# Mutating a nanobody against a TfoX N-terminal domain-containing protein

The starting design is a 124-residue nanobody modelled with all three of its binding loops (CDRs) against a TfoX N-terminal domain-containing protein from Actinomycetes.

Target: MDASSGSRIDLLEVVAAALAEEAPVTVGTMFRSPGIRSGTKIVAFLGHGGRLIVKVPHARVVALIETGEGEAVTMGARTMREWVALPPGAEDDQTLERWVPLAKEALEFVGSA

Starting design: QVQLVESGGGLVQPGGSLRLSCVASGFSEFGLVIVGAGWFRQAPGKEREGLSLIDLINGGDTSYSDSVKGRFTISRDNAKNTVYLQMNSLKPEDTAVYYCVAMAISDSEGNLYWGQGTQVTVSS

Folding the sequences together gives this model.
Amino acid sequence: MDASSGSRIDLLEVVAAALAEEAPVTVGTMFRSPGIRSGTKIVAFLGHGGRLIVKVPHARVVALIETGEGEAVTMGARTMREWVALPPGAEDDQTLERWVPLAKEALEFVGSA
Amino acid sequence: QVQLVESGGGLVQPGGSLRLSCVASGFSEFGLVIVGAGWFRQAPGKEREGLSLIDLINGGDTSYSDSVKGRFTISRDNAKNTVYLQMNSLKPEDTAVYYCVAMAISDSEGNLYWGQGTQVTVSS
């Protein structure tokens, strides 16, 4: 963990506030990697290395990895097709500029399913 | 289908110990990967309380509520798809139904899953 957990949780709350303008969301602290939920469905959660993991369509995952904006999410030998990891920026505002738009895409994707 | 099944509850004297088990089944058959797991409890007339969590995607980091830190230990056996809660130095206020919880994701899903609970009673 390269950044303090308190700082990352604060950023997650800012992301959740931005998403709440679009639809009701829940921020939970049930796990060490707190997340944003729409109802029971997970929209985004904090992962290894301070990255925000978001649920987006597979084509979007591929595009984000190709541009270097995102990184593959792997669990054991398995690469997740509809989850992508978003690294933080050097500063909080750069991090939010990266995370908020993609978290909104994730909220729309989870909500349309 | 997917299930979390708790066991190991029962009646114990103050100062005693119990070990709870939570066995996960059915997750891999639906392409679900468990990314975190934990234990909650609920005493009669009280809100559900989070006790301990284990992060299964970042090296197995653990966390504990202040009410159980130093007395309870969460652990796992991935080969058995099982998470444990070792409860030591039990007190009457630990009397509750204990629930296992898991956060699991697949390509198409991401949800929390709950067990049915196991009763723990700490009484003379």

Numbering runs sequentially along each chain and follows no antibody scheme. In the binder's CDR1, Val33 and Val35 rest on target Met75, while CDR2 reaches target Met30, Phe31, His48 and Met75. CDR3 lies across the target strands that carry Ile42, Phe45 and Trp83. All structures and effects described here come from computation, and none from experiment.

Each mutant is built from, and compared with, the best design so far, called the incumbent. Mutations always refer to the binder.

## 1. p.Ser106Glu

Problem: Does the p.Ser106Glu mutant enhance predicted binding to the target?

Solution: No, it greatly reduces predicted binding. The backbone of Ser106 in CDR3 hydrogen-bonds to target Trp83, whereas the mutant cannot be placed reliably on the target. A longer, charged side chain may keep the loop from settling into position.

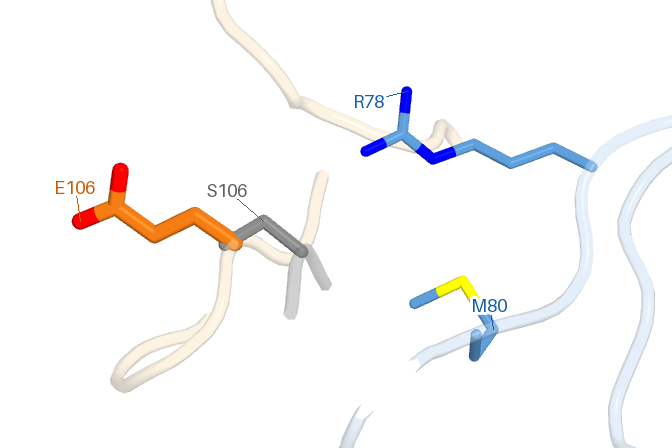
Mutation p.Ser106Glu, with the old side chain in gray, the new one in orange, and target Arg78 and Met80 in blue. Throughout, dashed lines are the polar contacts of just the one model drawn; the text follows the consensus of the predictions, so the two can differ.

## 2. p.Asp61Ser

Problem: Explain whether the p.Asp61Ser mutant gains or loses predicted affinity compared with the incumbent.

Solution: It gains predicted affinity and becomes the incumbent. Neither aspartate nor serine at this CDR2 position touches the target consistently, so contacts do not explain the gain. Removing a negative charge may help indirectly.

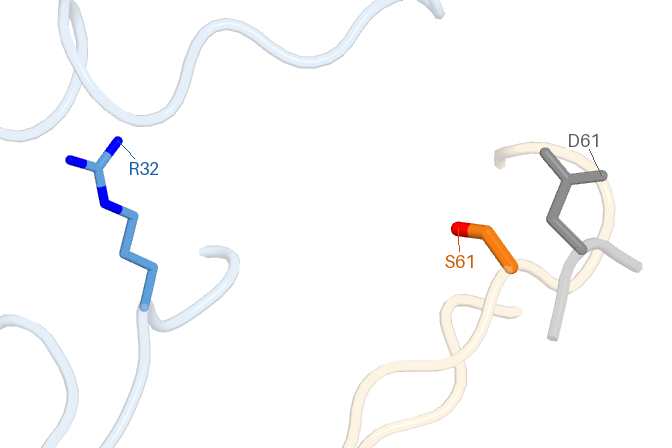
Mutation p.Asp61Ser, shown with target Arg32.

## 3. p.Gly110Gln

Problem: Is p.Gly110Gln predicted to render the binder less effective at binding the target?

Solution: Yes, it is predicted to be far less effective. Gly110 in CDR3 shares a backbone-to-backbone hydrogen bond with target Ile42, and glutamine leaves no dependable bound arrangement. Having no side chain probably lets glycine approach this strand closely.

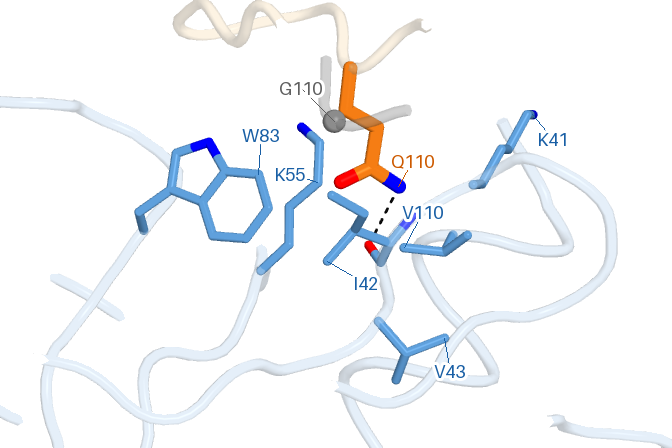
Mutation p.Gly110Gln, with target residues including Lys41, Ile42, Lys55 and Trp83.

## 4. p.Asp107Leu

Problem: Does the p.Asp107Leu mutant enhance modelled binding?

Solution: No, it sharply reduces modelled binding. In the incumbent, Asp107 of CDR3 forms a salt bridge with target Arg78, leans on Arg81 and makes a main-chain hydrogen bond with Glu82. With leucine, the binder's placement becomes uncertain. A hydrophobic group seems poorly suited to this charged target loop.

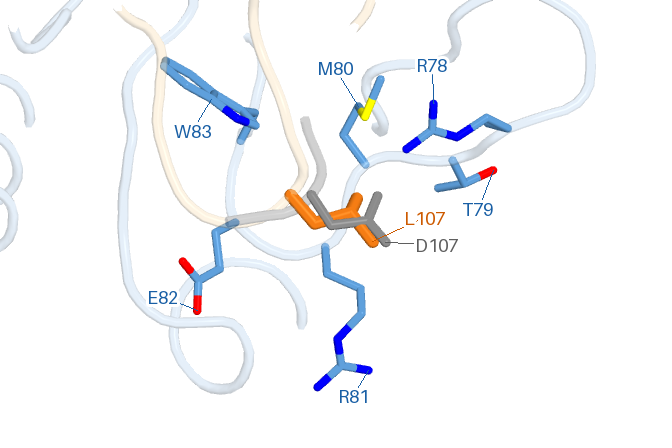
Mutation p.Asp107Leu laid onto the incumbent's pose, with target Arg78 through Trp83.

## 5. p.Ile105Glu

Problem: Explain whether the p.Ile105Glu mutant gains or loses computed affinity relative to the incumbent.

Solution: It loses a great deal of computed affinity. Ile105 in CDR3 nestles against target Phe45, Met80 and Trp83, while the mutant yields no convincing complex. Burying a carboxylate in that hydrophobic patch would probably cost hydration with little in return.

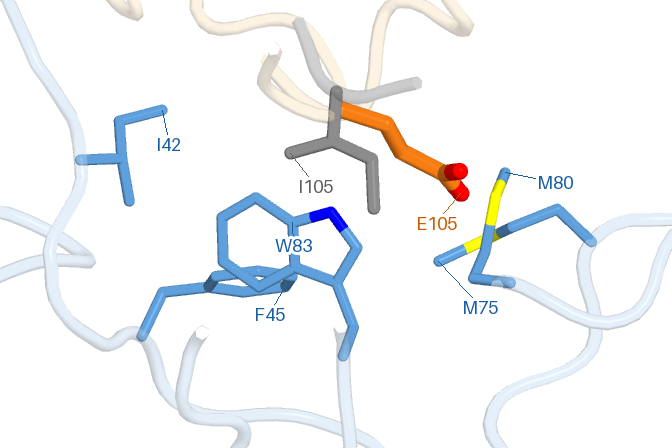
Mutation p.Ile105Glu laid onto the incumbent's pose, with target Ile42, Phe45, Met75, Met80 and Trp83.

## 6. p.Gly110Asn

Problem: Is p.Gly110Asn expected to make the binder less effective?

Solution: Yes, it is expected to be much less effective. Glycine's backbone pairs with that of target Ile42, but the asparagine mutant has no trustworthy fit. Asparagine often adopts backbone angles typical of glycine, so limited room may be the difficulty.

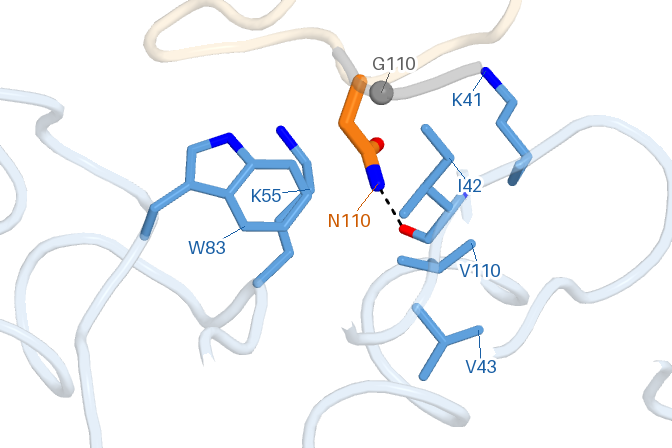
Mutation p.Gly110Asn, with target residues including Ile42, Val43, Lys55 and Trp83.

## 7. p.Asn111Thr

Problem: Does the p.Asn111Thr mutant enhance predicted binding?

Solution: No, it reduces predicted binding severely. Asn111 in CDR3 only grazes target Thr40, Lys41 and Ile42, whereas threonine hydrogen-bonds to the Thr40 backbone. Elsewhere, binder Asn58 gains contact with target Gly47, and binder Asp107 gains a hydrogen bond to the backbone of target Arg81. These additions do not explain the loss, though threonine's branching next to the backbone might strain the loop.

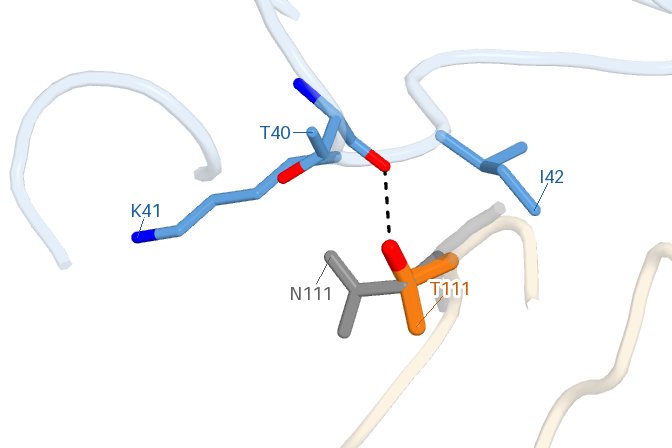
Mutation p.Asn111Thr, with target Thr40, Lys41 and Ile42.

## 8. p.Gly36Tyr

Problem: Explain whether the p.Gly36Tyr mutant gains or loses predicted affinity compared with the incumbent.

Solution: It gains predicted affinity, and the incumbent now carries both Tyr36 and Ser61. Gly36 in CDR1 has no lasting contact with the target. Tyrosine lies against target Pro34 and hydrogen-bonds to the backbone of target Leu46. It probably fills vacant space, offering a ring that suits proline and a hydroxyl that suits exposed backbone.

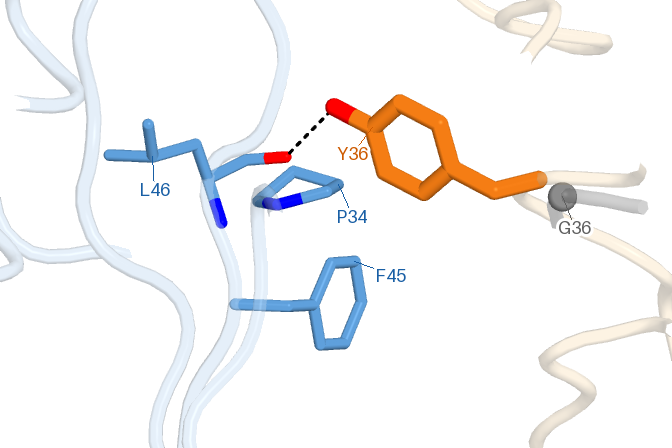
Mutation p.Gly36Tyr, with target Pro34, Phe45 and Leu46.

## 9. p.Gly110Ile

Problem: Is p.Gly110Ile predicted to render the binder less effective?

Solution: Yes, predicted binding is far weaker. The incumbent keeps the backbone bond from Gly110 to target Ile42, while the mutant cannot be positioned with confidence. A hydrophobic side chain fares as the two amides do, which points to size or backbone geometry rather than polarity.

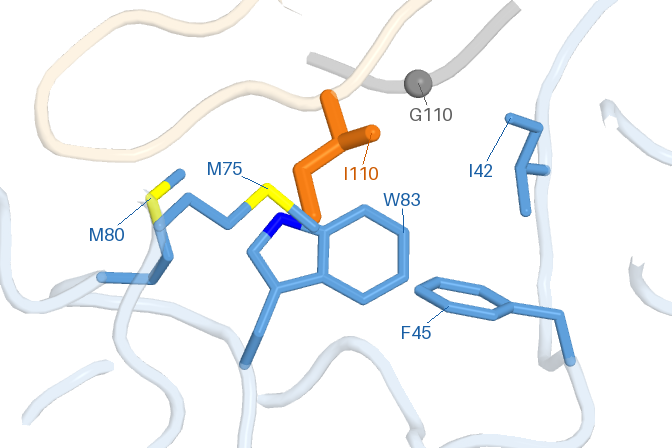
Mutation p.Gly110Ile, with target Ile42, Phe45, Met75, Met80 and Trp83.

## 10. p.Asn111Glu

Problem: Does the p.Asn111Glu mutant enhance modelled binding?

Solution: No, modelled binding is essentially unaltered, and the incumbent stays. Glutamate replaces asparagine's glancing contacts with packing and a salt bridge to target Lys41. The attraction may only repay the cost of drawing both charges away from water.

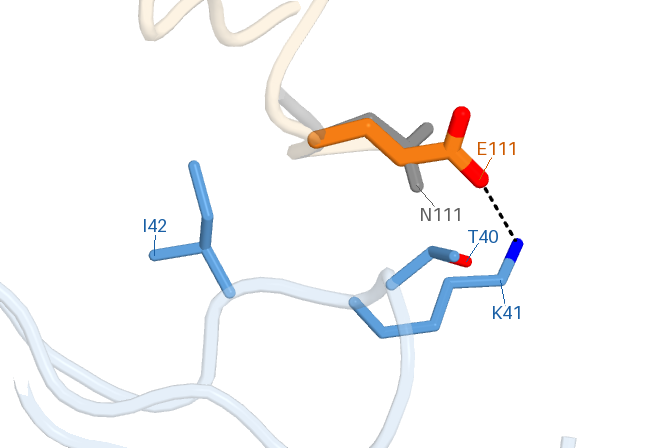
Mutation p.Asn111Glu, with target Thr40, Lys41 and Ile42.

## 11. p.Ile105Met

Problem: Explain whether the p.Ile105Met mutant gains or loses computed affinity relative to the incumbent.

Solution: It loses computed affinity by a wide margin. Methionine retains isoleucine's contacts with target Phe45, Met80 and Trp83 and also reaches Met75, so the contacts alone do not account for the drop. The patch may prefer a compact, branched shape to a flexible chain that is costly to hold still.

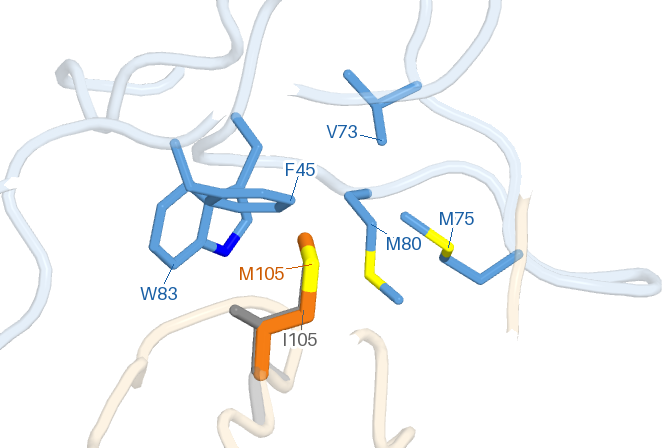
Mutation p.Ile105Met, with target Phe45, Val73, Met75, Met80 and Trp83.

## 12. p.Ser106Tyr

Problem: Is p.Ser106Tyr expected to make the binder less effective?

Solution: Yes, it is expected to be far less effective. Serine's backbone bonds to target Trp83, but no credible binding mode emerges with tyrosine. Since neutral tyrosine and charged glutamate both fare badly, bulk is a plausible common cause.

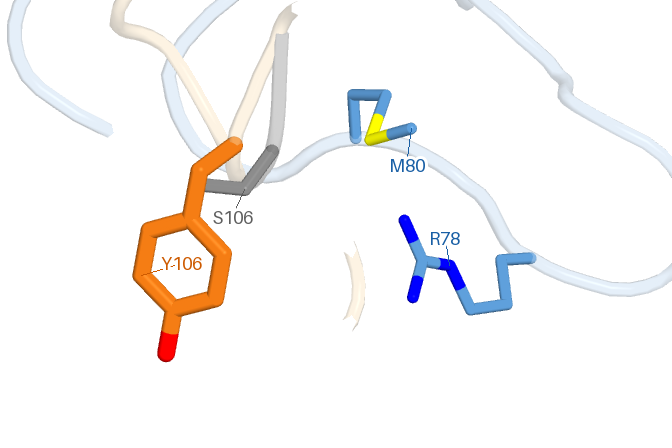
Mutation p.Ser106Tyr laid onto the incumbent's pose, with target Arg78 and Met80.

## 13. p.Asp107Lys

Problem: Does the p.Asp107Lys mutant enhance predicted binding?

Solution: No, it greatly reduces predicted binding. In the present incumbent, Asp107 rests on target Arg81 and pairs backbones with Glu82, although the Arg78 salt bridge is no longer seen. Lysine leaves the complex poorly defined, perhaps partly because the target's arginines repel it.

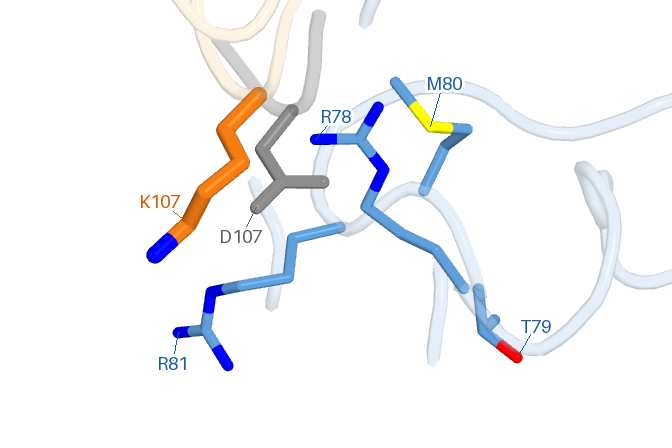
Mutation p.Asp107Lys, with target Arg78, Thr79, Met80 and Arg81.

## 14. p.Asn111Leu

Problem: Explain whether the p.Asn111Leu mutant gains or loses predicted affinity compared with the incumbent.

Solution: It loses predicted affinity. Leucine presses against target Thr40 and Lys41, which asparagine merely brushes. The closer contact does not explain the loss, but a branched, wholly nonpolar side chain may be a poor match for these polar neighbors.

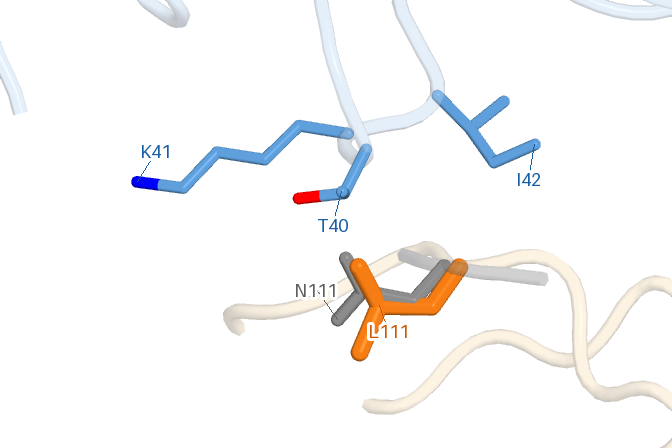
Mutation p.Asn111Leu, with target Thr40, Lys41 and Ile42.

## 15. p.Ile105Tyr

Problem: Is p.Ile105Tyr predicted to render the binder less effective?

Solution: Yes, it is predicted to be much less effective. Isoleucine fits among target Phe45, Met80 and Trp83, whereas the tyrosine mutant finds no reliable seat. The ring is probably too large, in keeping with a site that selects for shape as well as hydrophobicity.

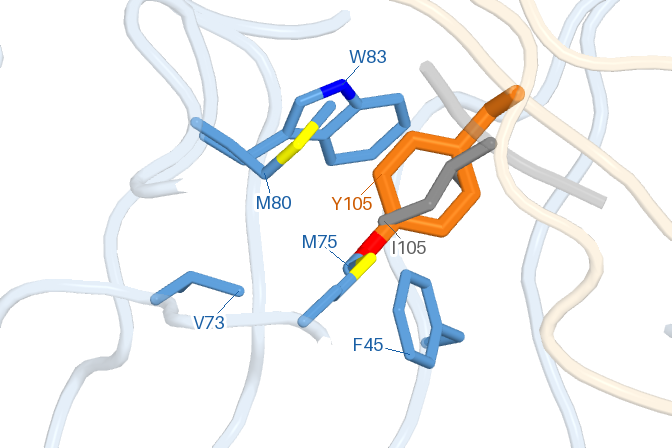
Mutation p.Ile105Tyr, with target Phe45, Val73, Met75, Met80 and Trp83.

## 16. p.Asp107Gly

Problem: Does the p.Asp107Gly mutant enhance modelled binding?

Solution: No, modelled binding falls steeply. Aspartate contacts target Arg81 and the Glu82 backbone, and with glycine the binder's position is in doubt. Glycine could in principle keep the backbone bond, so all three replacements suggest that aspartate's side chain matters, through its charge or by steadying the loop.

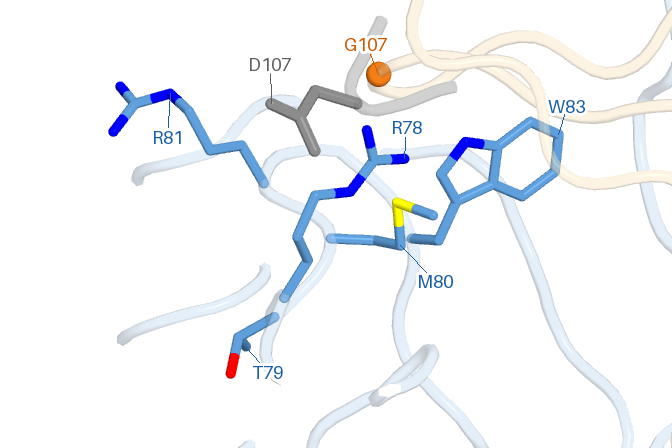
Mutation p.Asp107Gly laid onto the incumbent's pose, with target Arg78 through Arg81 and Trp83.

## 17. p.Asn111Asp

Problem: Explain whether the p.Asn111Asp mutant gains or loses computed affinity relative to the incumbent.

Solution: Neither; computed affinity is roughly conserved, and Asn111 is kept. Where asparagine makes only faint contact, aspartate sits against target Lys41 and forms a salt bridge with it. As with glutamate, this charge pair appears to bring little net benefit.

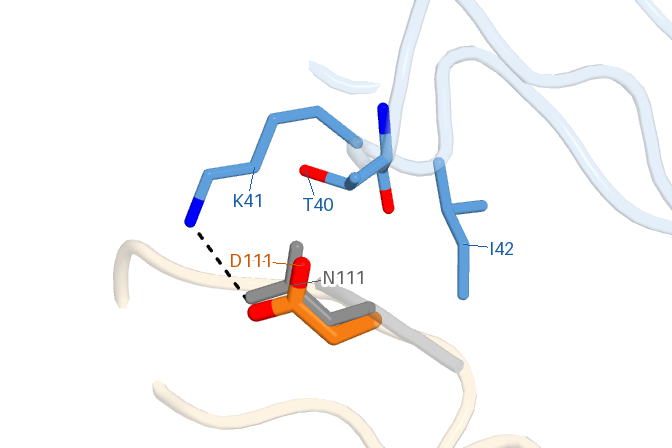
Mutation p.Asn111Asp, with target Thr40, Lys41 and Ile42.

## 18. p.Asn111Tyr

Problem: Is p.Asn111Tyr expected to make the binder less effective?

Solution: No; it is expected to be about equally effective, and the incumbent stands. Tyrosine turns asparagine's light touch into packing against target Thr40 and Lys41. Leucine meets the same residues yet does worse, so a flat ring with a polar tip may be easier to accommodate.

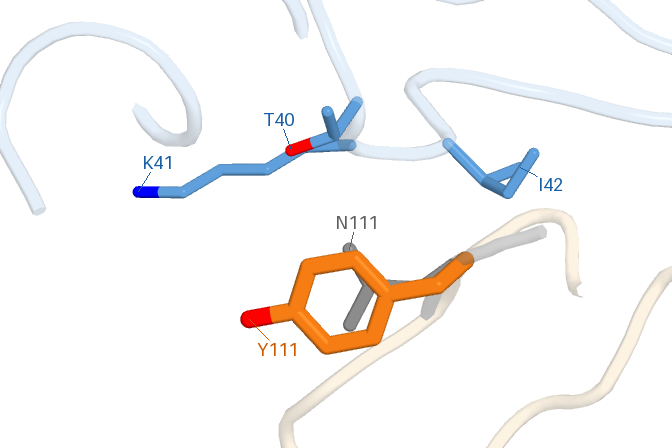
Mutation p.Asn111Tyr, with target Thr40, Lys41 and Ile42.

## The best design

The best design carries p.Gly36Tyr and p.Asp61Ser. It is predicted to bind far better than the starting design, although confidence in its modelled interface is moderate.

Final design: QVQLVESGGGLVQPGGSLRLSCVASGFSEFGLVIVYAGWFRQAPGKEREGLSLIDLINGGSTSYSDSVKGRFTISRDNAKNTVYLQMNSLKPEDTAVYYCVAMAISDSEGNLYWGQGTQVTVSS

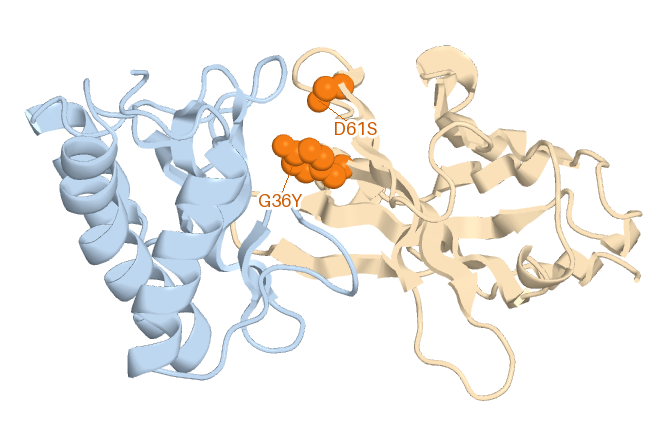
The whole final complex, with the target in pale blue, the binder in pale orange, and the side chains of binder Tyr36 and Ser61 as orange spheres.

## What this target wants from a binder

The predictions favor keeping four CDR3 residues, where every replacement tried is very costly. Ile105 supplies a compact, branched hydrophobe for target Phe45, Met80 and Trp83. Ser106 stays small where its backbone meets target Trp83, Asp107 offers a short acid beside target Arg81, and Gly110 pairs its backbone with target Ile42.

Outside CDR3, they favor tyrosine over glycine at binder position 36, reaching target Pro34 and Leu46, and serine over aspartate at 61, for reasons the contacts leave open. Binder Val33, Val35, Leu53, Ile57 and Met103 add hydrophobic contacts in the model but remain untested.

Binder position 111 accepts asparagine, aspartate, glutamate or tyrosine about equally, so an added contact need not improve predicted binding. The predictions argue against threonine or leucine there, against any side chain at 110, against bulk at 106, against losing the acid at 107, and against charged, flexible or aromatic substitutes at 105.